The target is the ribonuclease P protein component from the Patescibacteria group, whose residues carry no prefix: MFAKSNRLKKTVDFRNVSRKGMSFSGEFVQIRFLPNDHDSCRFGFVAGLKVSKKAVVRNKIRRRLSETVKLLTPLINKNFDILIFAKTKIAGKNQKEIAKDVENIFKKAGIYNS

Starting antibody Fv, with heavy (H:) and light (L:) chains each numbered sequentially: VH: QVQLQESGPGLVKPSETLSLTCTVSGFSVSDFLWHWVRQAPGKGLEWLGVINGEGETYYNTPFTSRLTISVDTSKNQFSLKLSSVTAADTAVYYCARLYNMVLDHWGQGTLVTVSS VL: EIVLTQSPDFQSVTPKEKVTITCRASQSVSSYLHWYQQKPDQSPKLLIKHATTLESGIPSRFSGSGSGTDFTLTINSLEAEDAATYYCQQSPSFISTFGQGTKLEIK

In silico complex, binder last:
């Protein structure tokens, strides 16, 4: 779980990223991201019904995404609000496979400083 | 290896629309953010805008009313249109790839002259 | 809007000398400041990324330093082929800004 200051929680902030952000797709995830005025990056994690109709599975996927991104946070540009969406191909993937996809997306999107 | 090539008319009349295309090889245009940058003769680099593979854009503030950047994933290209041009729009126009927060690949540039 | 101001605009330089160019940002850009070299009739080439990291294939005589608002590009022993215009640029995520350029010429 992320610290409170790294969580994208307000409805207006989700709407701003959804409306004004830019998308970038990887193999297992898609991101939308938007510059913010804060001292840190803030994250939201989404697993929709297309990924699984079972809530238990969707919650497990969101948890794995959150844990994966937390490990990458020290190298992420701290001025972005980021929504991370699970794609259907994420089913059955372990944390290492997901981390590789997320890291590559962040580098290609220009928000990851390695 | 990523390669970028600008193409389009080298001469455009005032008040008309400047139109350029960047052809990408080596990678999919869908996989990166793509930039247009220009340089007037004897002047510095001026950033114009950025596009992703989904067609979403951001433009430099002075150009928001005149600039359109678009992407064609089937041709692996992205394009620039600048309307209502004047002599001040005479410049070398570059396309560039963003990777890992930097513009690491640039096209050769193409000169566009705005003249009657 | 972030403005990047380079200094000097122009400098005549002698081979083997140490050359320093600066870039000042109107607001903090953390370490998201990059340096490009542009030779006459060529496209820009990346030299330094993230303030201090040398791009692959760039000679070690080039180095970068700084964070926040004040950044420096250093050429420790100038060579004749280093005659070019140098630009700083803040991170190009969505929005990007270039400095006005610093032209180095050989005396």
């Amino acid at each position: 779980m992320f610290a409170k200051s790294n969580r994208l929680k307000k409805t207006v902030d989700f709407r701003n990223v959804s409306r004004k952000g830019m998308s970038f797709s990887g193999e297992f995830v898609q991101i939308r991201f938007l510059p913010n005025d804060h001292d840190s990056c803030r994250f939201g994690f989404v697993a929709g019904l297309k990924v699984s109709k079972k809530a238990v599975v969707r919650n497990k996927i969101r948890r794995r995404l959150s844990e994966t991104v937390k490990l990458l946070t020290p190298l992420i540009n701290k001025n972005f609000d980021i929504l991370i969406f699970a794609k259907t191909k994420i089913a059955g993937k372990n944390q290492k496979e997901i981390a590789k996809d997320v890291e590559n997306i962040f580098k290609k999107a220009g928000i990851y400083n390695s | 290896q990523v390669q970028l090539q600008e193409s389009g008319p080298g001469l455009v009349k005032p008040s008309e629309t400047l139109s350029l295309t960047c052809t990408v090889s080596g990678f999919s245009v869908s996989d990166f953010l793509w930039h247009w940058v220009r340089q007037a003769p004897g002047k510095g680099l001026e950033w114009l805008g950025v596009i992703n593979g989904e067609g979403e854009t951001y433009y430099n503030t002075p150009f928001t009313s005149r600039l359109t950047i678009s992407v064609d994933t089937s041709k692996n290209q992205f394009s620039l249109k600048l309307s209502s041009v004047t002599a001040a729009d005479t410049a070398v126009y570059y396309c560039a790839r963003l990777y890992n927060m930097v513009l690491d690949h640039w096209g050769q540039g193409t000169l566009v002259t705005v003249s009657s | 809007e972030i403005v990047l101001t380079q200094s000097p605009d122009f400098q005549s330089v002698t081979p083997k000398e140490k050359v320093t160019i600066t870039c000042r940002a109107s607001q903090s850009v953390s370490s998201y400041l990059h340096w490009y070299q542009q030779k006459p009739d060529q496209s820009p080439k990346l030299l330094i990324k993230h303030a201090t990291t040398l791009e692959s294939g760039i000679p070690s005589r080039f180095s970068g330093s700084g964070s926040g608002t004040d950044f420096t590009l250093t050429i420790n022993s100038l060579e004749a082929e280093d005659a070019a215009t140098y630009y700083c640029q803040q991170s190009p995520s969505f929005i990007s800004t270039f400095g006005q350029g610093t032209k180095l010429e050989i005396k």

All structures and outcomes here are computational predictions about the interface, not measurements.

## Trial 1

What does H:N52T/H:L98F do to the starting design?

It underperforms badly in silico and is discarded. H:Thr52 lies against Phe24 instead of Met22, and the hydrogen bond to the Ser23 backbone disappears. H:Glu56 and H:Tyr58 also lose polar contacts, suggesting a disturbed loop. Position H:98 stays peripheral.

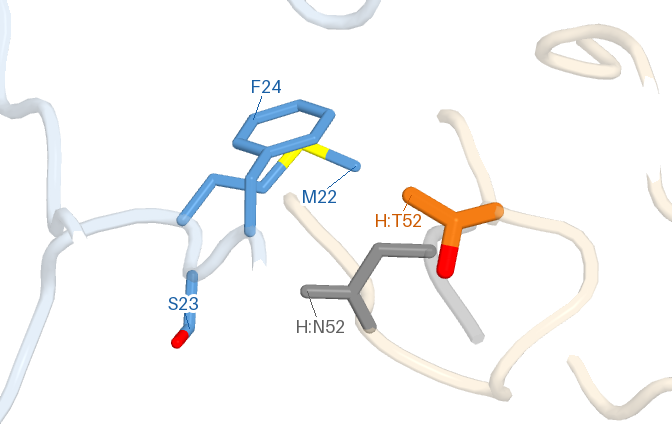
H:N52T near Met22, Ser23 and Phe24, with the old side chain gray, the new orange and target residues blue. Only one of the repeated predictions is pictured each time, with dashes for its possible hydrogen bonds; the discussion ignores those that don't recur across predictions.

## Trial 2

How does H:T57P/H:M101L compare with the parent, the best design so far?

The calculation disfavors it. H:Leu101 meets Gly110 as methionine does, but the binder shifts, breaking the hydrogen bonds from H:Glu56 and H:Tyr58 to the target backbone. Proline between them may constrain the loop.

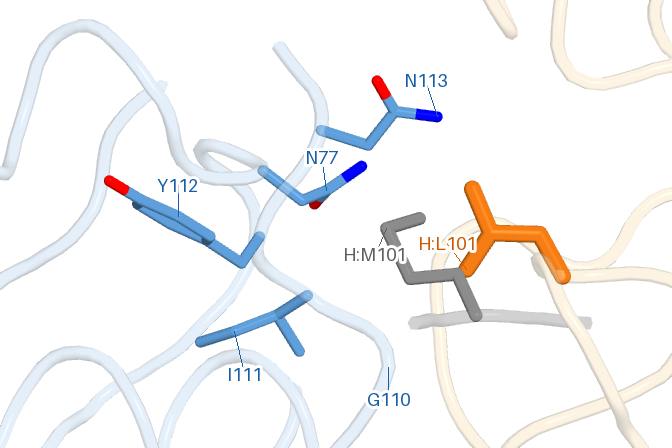
H:M101L near Gly110 and Asn113.

## Trial 3

What follows from H:N52T/H:T57Y/L:S93I?

The variant is strongly disfavored. No reliable complex is predicted, so contacts cannot explain why. Of the replaced residues, only H:Asn52 engages the target substantially, at Met22 and Ser23.

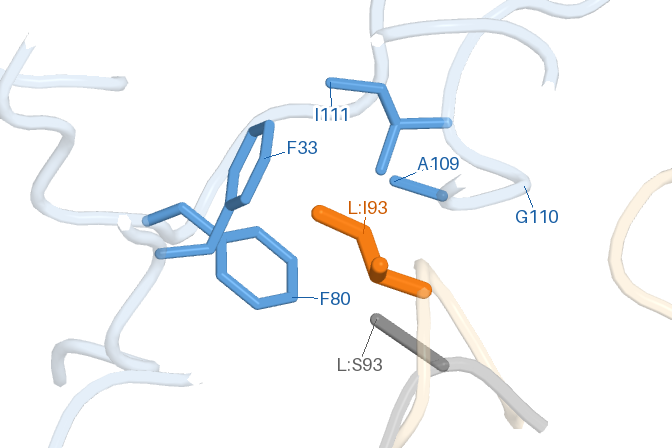
L:S93I near Phe80, Ala109 and Gly110.

## Trial 4

How does H:L33V/H:N52G/H:N100L fare?

It comes out about level, and the parent stays. H:Gly52 gives up the Ser23 hydrogen bond, while H:Val33 adds contact with Phe24. H:Leu100 trades a backbone bond to Lys107 for packing against Lys107 and Tyr112. Gains and losses may cancel.

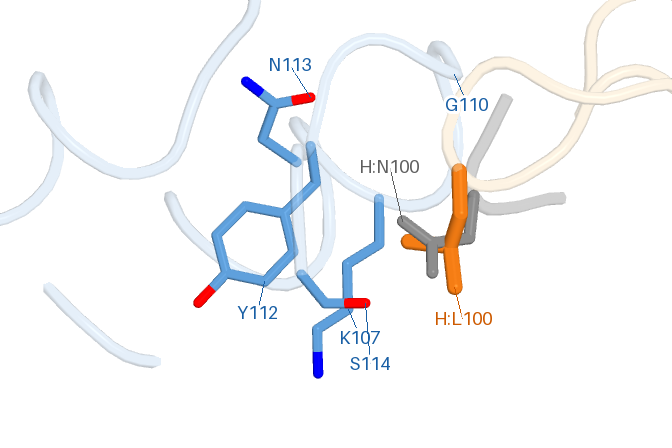
H:N100L near Lys107 and Tyr112.

## Trial 5

What is the effect of H:M101V/L:F94V?

The pair outperforms the parent in silico and is carried forward. H:Val101 touches Asn113 as well as Gly110, while the smaller L:Val94 keeps Phe33 and Pro35 but loses Met22. New hydrogen bonds from L:Tyr32 and L:Ser93 to the backbones of Ile76 and Ala109 may contribute, though neither substitution can be credited alone.

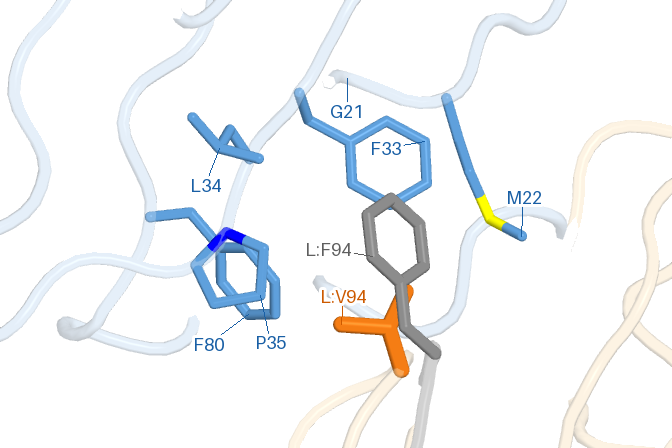
L:F94V near Met22, Phe33 and Pro35.

## Trial 6

Does H:E56Y help or hurt?

It underperforms in the calculation. Tyrosine spreads over Gly21 to Ser23 and hydrogen-bonds to Arg32, but sacrifices glutamate's salt bridge with that arginine and its bonds to Ser23. A carboxylate appears to suit this site better than a broad ring.

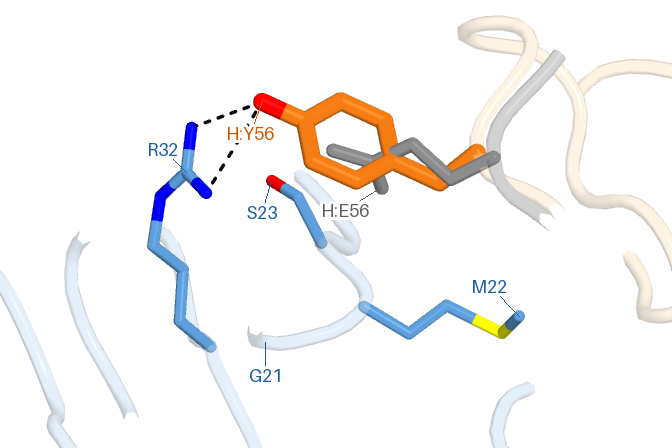
H:E56Y near Ser23 and Arg32.

## Trial 7

Where does L:Y32H/L:P92N stand?

It is disfavored relative to the parent. L:His32 bonds to Asn77, replacing tyrosine's bonds to the Ile76 and Lys78 backbones. L:Asn92 exchanges packing against Phe80 for a bond to Asn79, and L:Ser93 releases Ala109 and Gly110. The new polar contacts apparently fail to compensate.

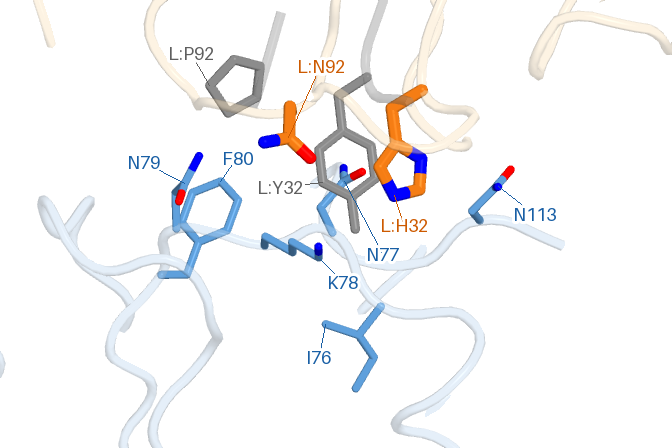
L:Y32H/L:P92N near Ile76 through Phe80.

## Trial 8

What happens with H:V50W/H:N52T/H:Y58L?

It underperforms severely in silico, with no dependable placement on the target. The substitutions remove side chains that bond to the Ser23 and Lys20 backbones and add bulk near Met22, but the cause remains uncertain.

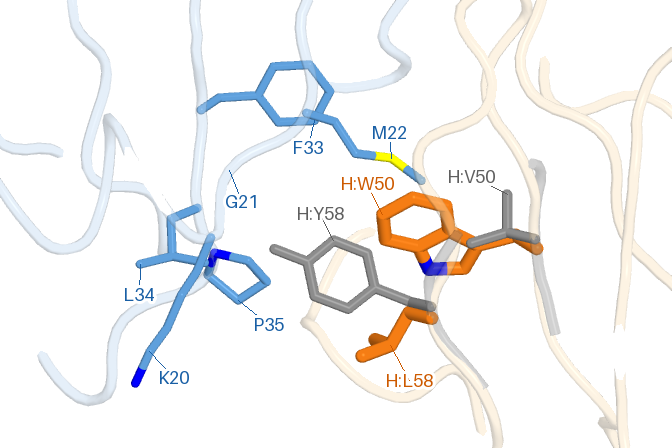
H:Y58L and H:V50W near Lys20, Met22 and Leu34, with the variant overlaid on the parent's pose.

## Trial 9

How does the calculation treat H:L98M/H:V101K/L:S93M?

It strongly disfavors the variant and yields no trustworthy complex. In the parent, H:Leu98 is peripheral, while H:Val101 and L:Ser93 sit against Gly110. Longer side chains might crowd that spot.

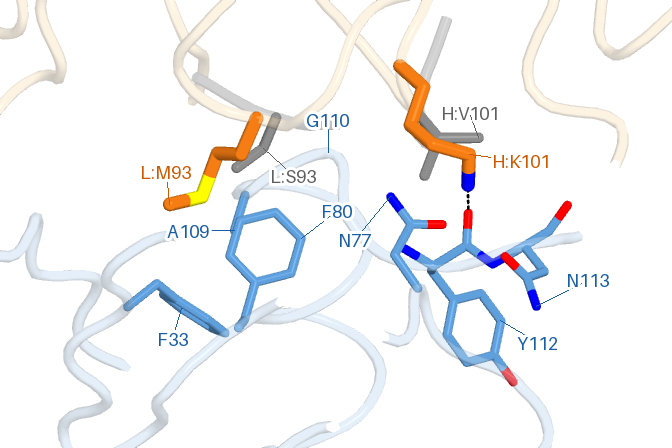
L:S93M and H:V101K near Ala109, Gly110 and Asn113.

## Trial 10

What comes of H:S30M/H:Y58S/H:Y99D?

This set underperforms by a wide computed margin, and its contacts are unresolved. H:Ser30 only grazes Phe24 in the parent, but H:Tyr58 covers Met22 and Leu34, and H:Tyr99 lies against Lys107 and Lys108. Short polar replacements plausibly forfeit that packing.

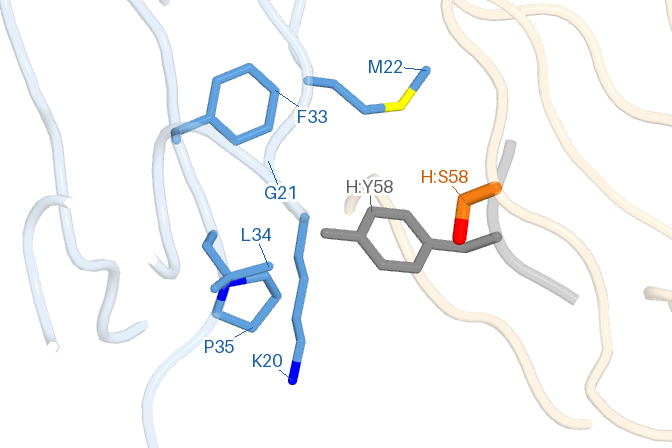
H:Y58S near Lys20, Met22 and Leu34.

## Trial 11

How does H:D31E/H:L33W compare?

It is heavily disfavored, with no credible predicted arrangement. Tryptophan may overfill the space H:Leu33 occupies among Met22, Phe24 and Ala109, or lengthening H:Asp31 may upset its salt bridge with Lys108.

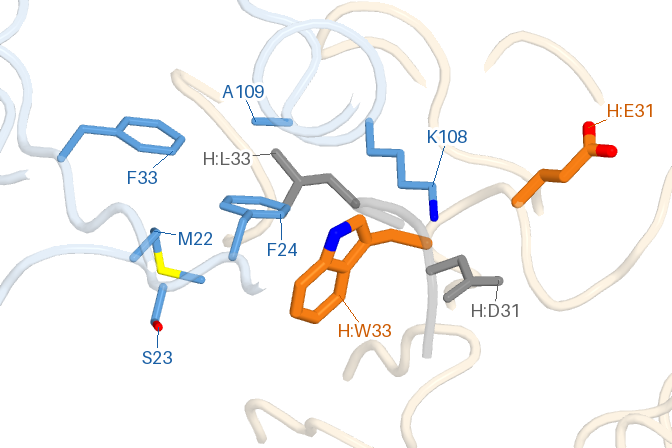
H:D31E/H:L33W near Met22, Phe24 and Lys108.

## Trial 12

What does L:Y32P do?

The computed result is essentially unchanged, so the parent stays. Proline cannot make tyrosine's hydrogen bonds to Ile76 and Lys78, and rests against Asn113. Fresh packing of L:Ser30 on Lys78 and L:Ser93 on Phe80 may offset the loss.

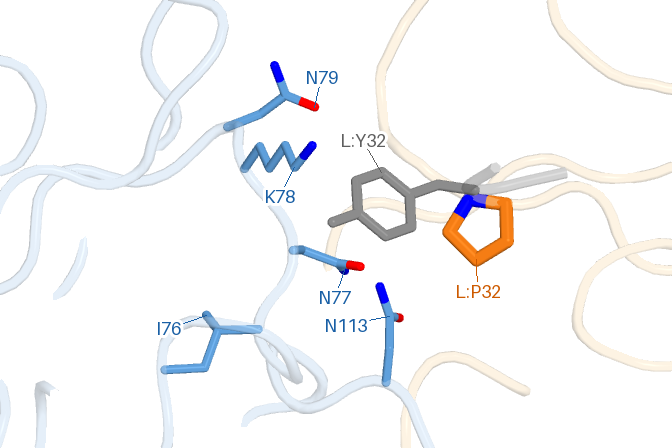
L:Y32P near Ile76, Lys78 and Asn113.

## Trial 13

What results from H:F32Y/H:Y58K/L:V94F?

The calculation favors it, making it the new parent. In a shifted pose, the restored L:Phe94 adds Gly21, Met22 and Leu34 to valine's contacts. H:Tyr32 pairs backbones with Lys108, and H:Glu54 gains hydrogen bonds to Ser25. H:Lys58 bonds to the Gly21 backbone, although it lies near the similarly charged Arg32. Broader packing and new bonds may together outweigh that repulsion.

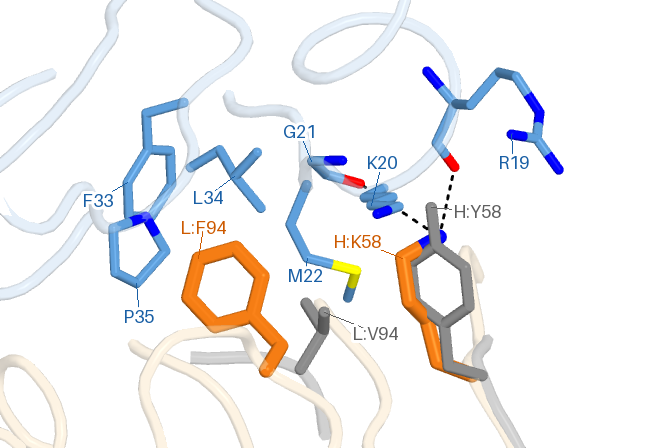
L:V94F and H:Y58K near Gly21, Met22 and Leu34, with the old binder overlaid on the new pose.

## Trial 14

How does H:K58F/H:Y99H fare?

It greatly underperforms in silico. H:Phe58 touches Lys20 and Met22, but its ring cannot hydrogen-bond to Gly21. H:His99 loses tyrosine's contacts with Gly110 and Tyr112. The binder also moves, undoing backbone bonds to Lys108 and Ser25, which probably adds to the cost.

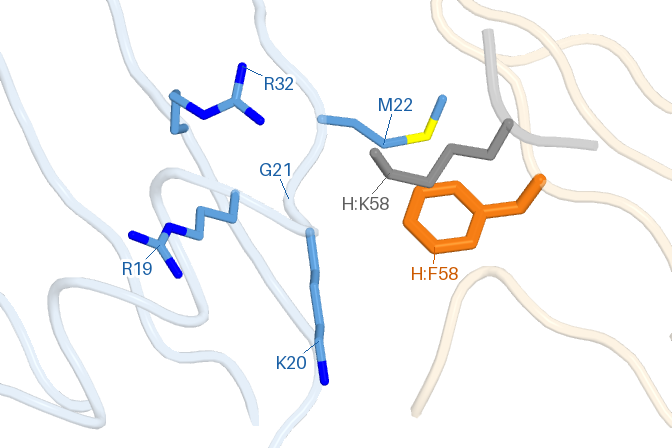
H:K58F near Lys20, Gly21 and Met22.

## Trial 15

Does H:N52H/H:E56Y/L:Y32Q help or hurt?

The calculation strongly disfavors it. H:His52 retains the Ser23 bond, but H:Tyr56 loses both Ser23 and the Arg32 salt bridge. As the pose shifts, L:Gln32 lacks tyrosine's bonds to the Asn36 and Asn79 backbones. Given trial 6, losing the glutamate likely explains part of the decline.

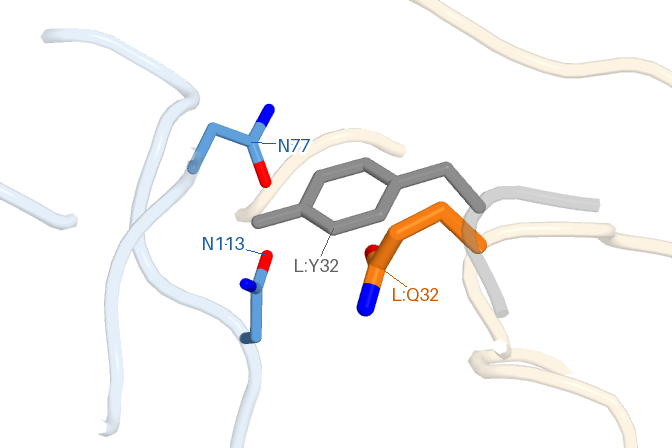
L:Y32Q near Asn77 and Asn113, with the old binder overlaid on the new pose.

## Trial 16

Where does H:Y32M/H:N52I/H:Y99L stand?

It underperforms sharply in the calculation. H:Met32 preserves tyrosine's contacts, while H:Ile52 and H:Leu99 still pack but lose bonds to the Ser23 and Tyr112 backbones. Branched isoleucine may fit poorly, though the contacts do not fully explain so large a drop.

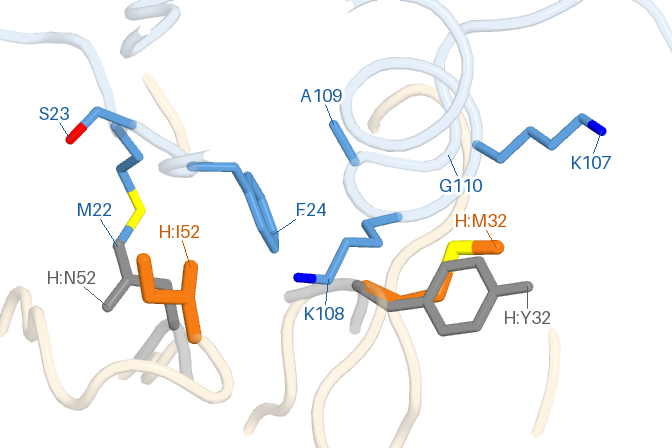
H:Y32M and H:N52I near Ser23, Phe24 and Lys108.

## Trial 17

What is the effect of L:P92A?

It outperforms the parent in silico and is kept. Both residues merely brush Pro35, and H:Tyr99 loses its bond to Tyr112, so contacts do not explain the gain. Alanine might let the loop relax.

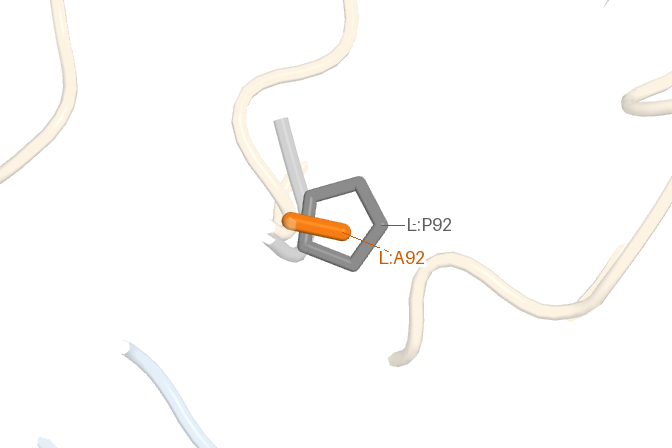
L:P92A, with no target residue close enough to draw.

## What the target asks of a binder

The best design carries H:F32Y/H:Y58K/H:M101V/L:P92A and far outperforms the start in silico: VH: QVQLQESGPGLVKPSETLSLTCTVSGFSVSDYLWHWVRQAPGKGLEWLGVINGEGETKYNTPFTSRLTISVDTSKNQFSLKLSSVTAADTAVYYCARLYNVVLDHWGQGTLVTVSS VL: EIVLTQSPDFQSVTPKEKVTITCRASQSVSSYLHWYQQKPDQSPKLLIKHATTLESGIPSRFSGSGSGTDFTLTINSLEAEDAATYYCQQSASFISTFGQGTKLEIK

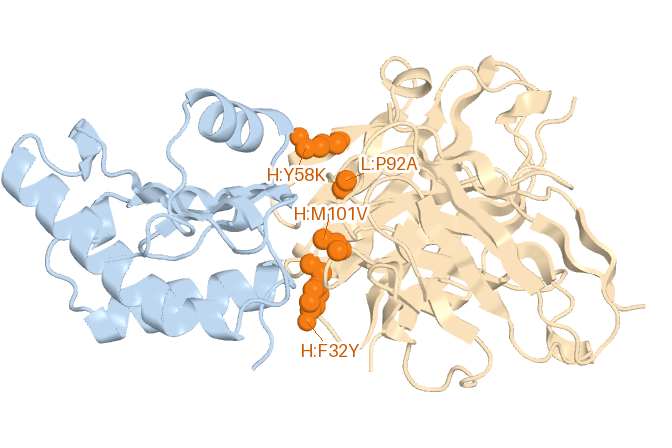
The final complex, with the target pale blue, the binder pale orange and changed side chains as orange spheres.

The predictions favor hydrophobic packing around Met22, edged by hydrogen bonds to the target backbone. A moderate aliphatic residue at H:33 covers Met22 and Phe24, and L:Phe94 extends over Phe33 to Pro35, although valine also serves there. The clearest preference is glutamate at H:56, facing Ser23 and Arg32. H:Asn52, H:Glu54 and a long hydrogen-bond donor at H:58, lysine or tyrosine, complete the polar edge.

Nearby, the favored design places H:Tyr32 and H:Tyr99 against Gly110 and a compact H:Val101 against Phe80. Alanine is preferred to proline at L:92. L:Tyr32 bonds to the target backbone, though proline is tolerated in an earlier parent.

The calculation disfavors tyrosine at H:56. It also disfavors variants with branched or bulky residues at H:52, short or nonpolar ones at H:58, tryptophan at H:33, or replacements for H:Tyr99. These latter cautions are less certain, because each comes from combined substitutions.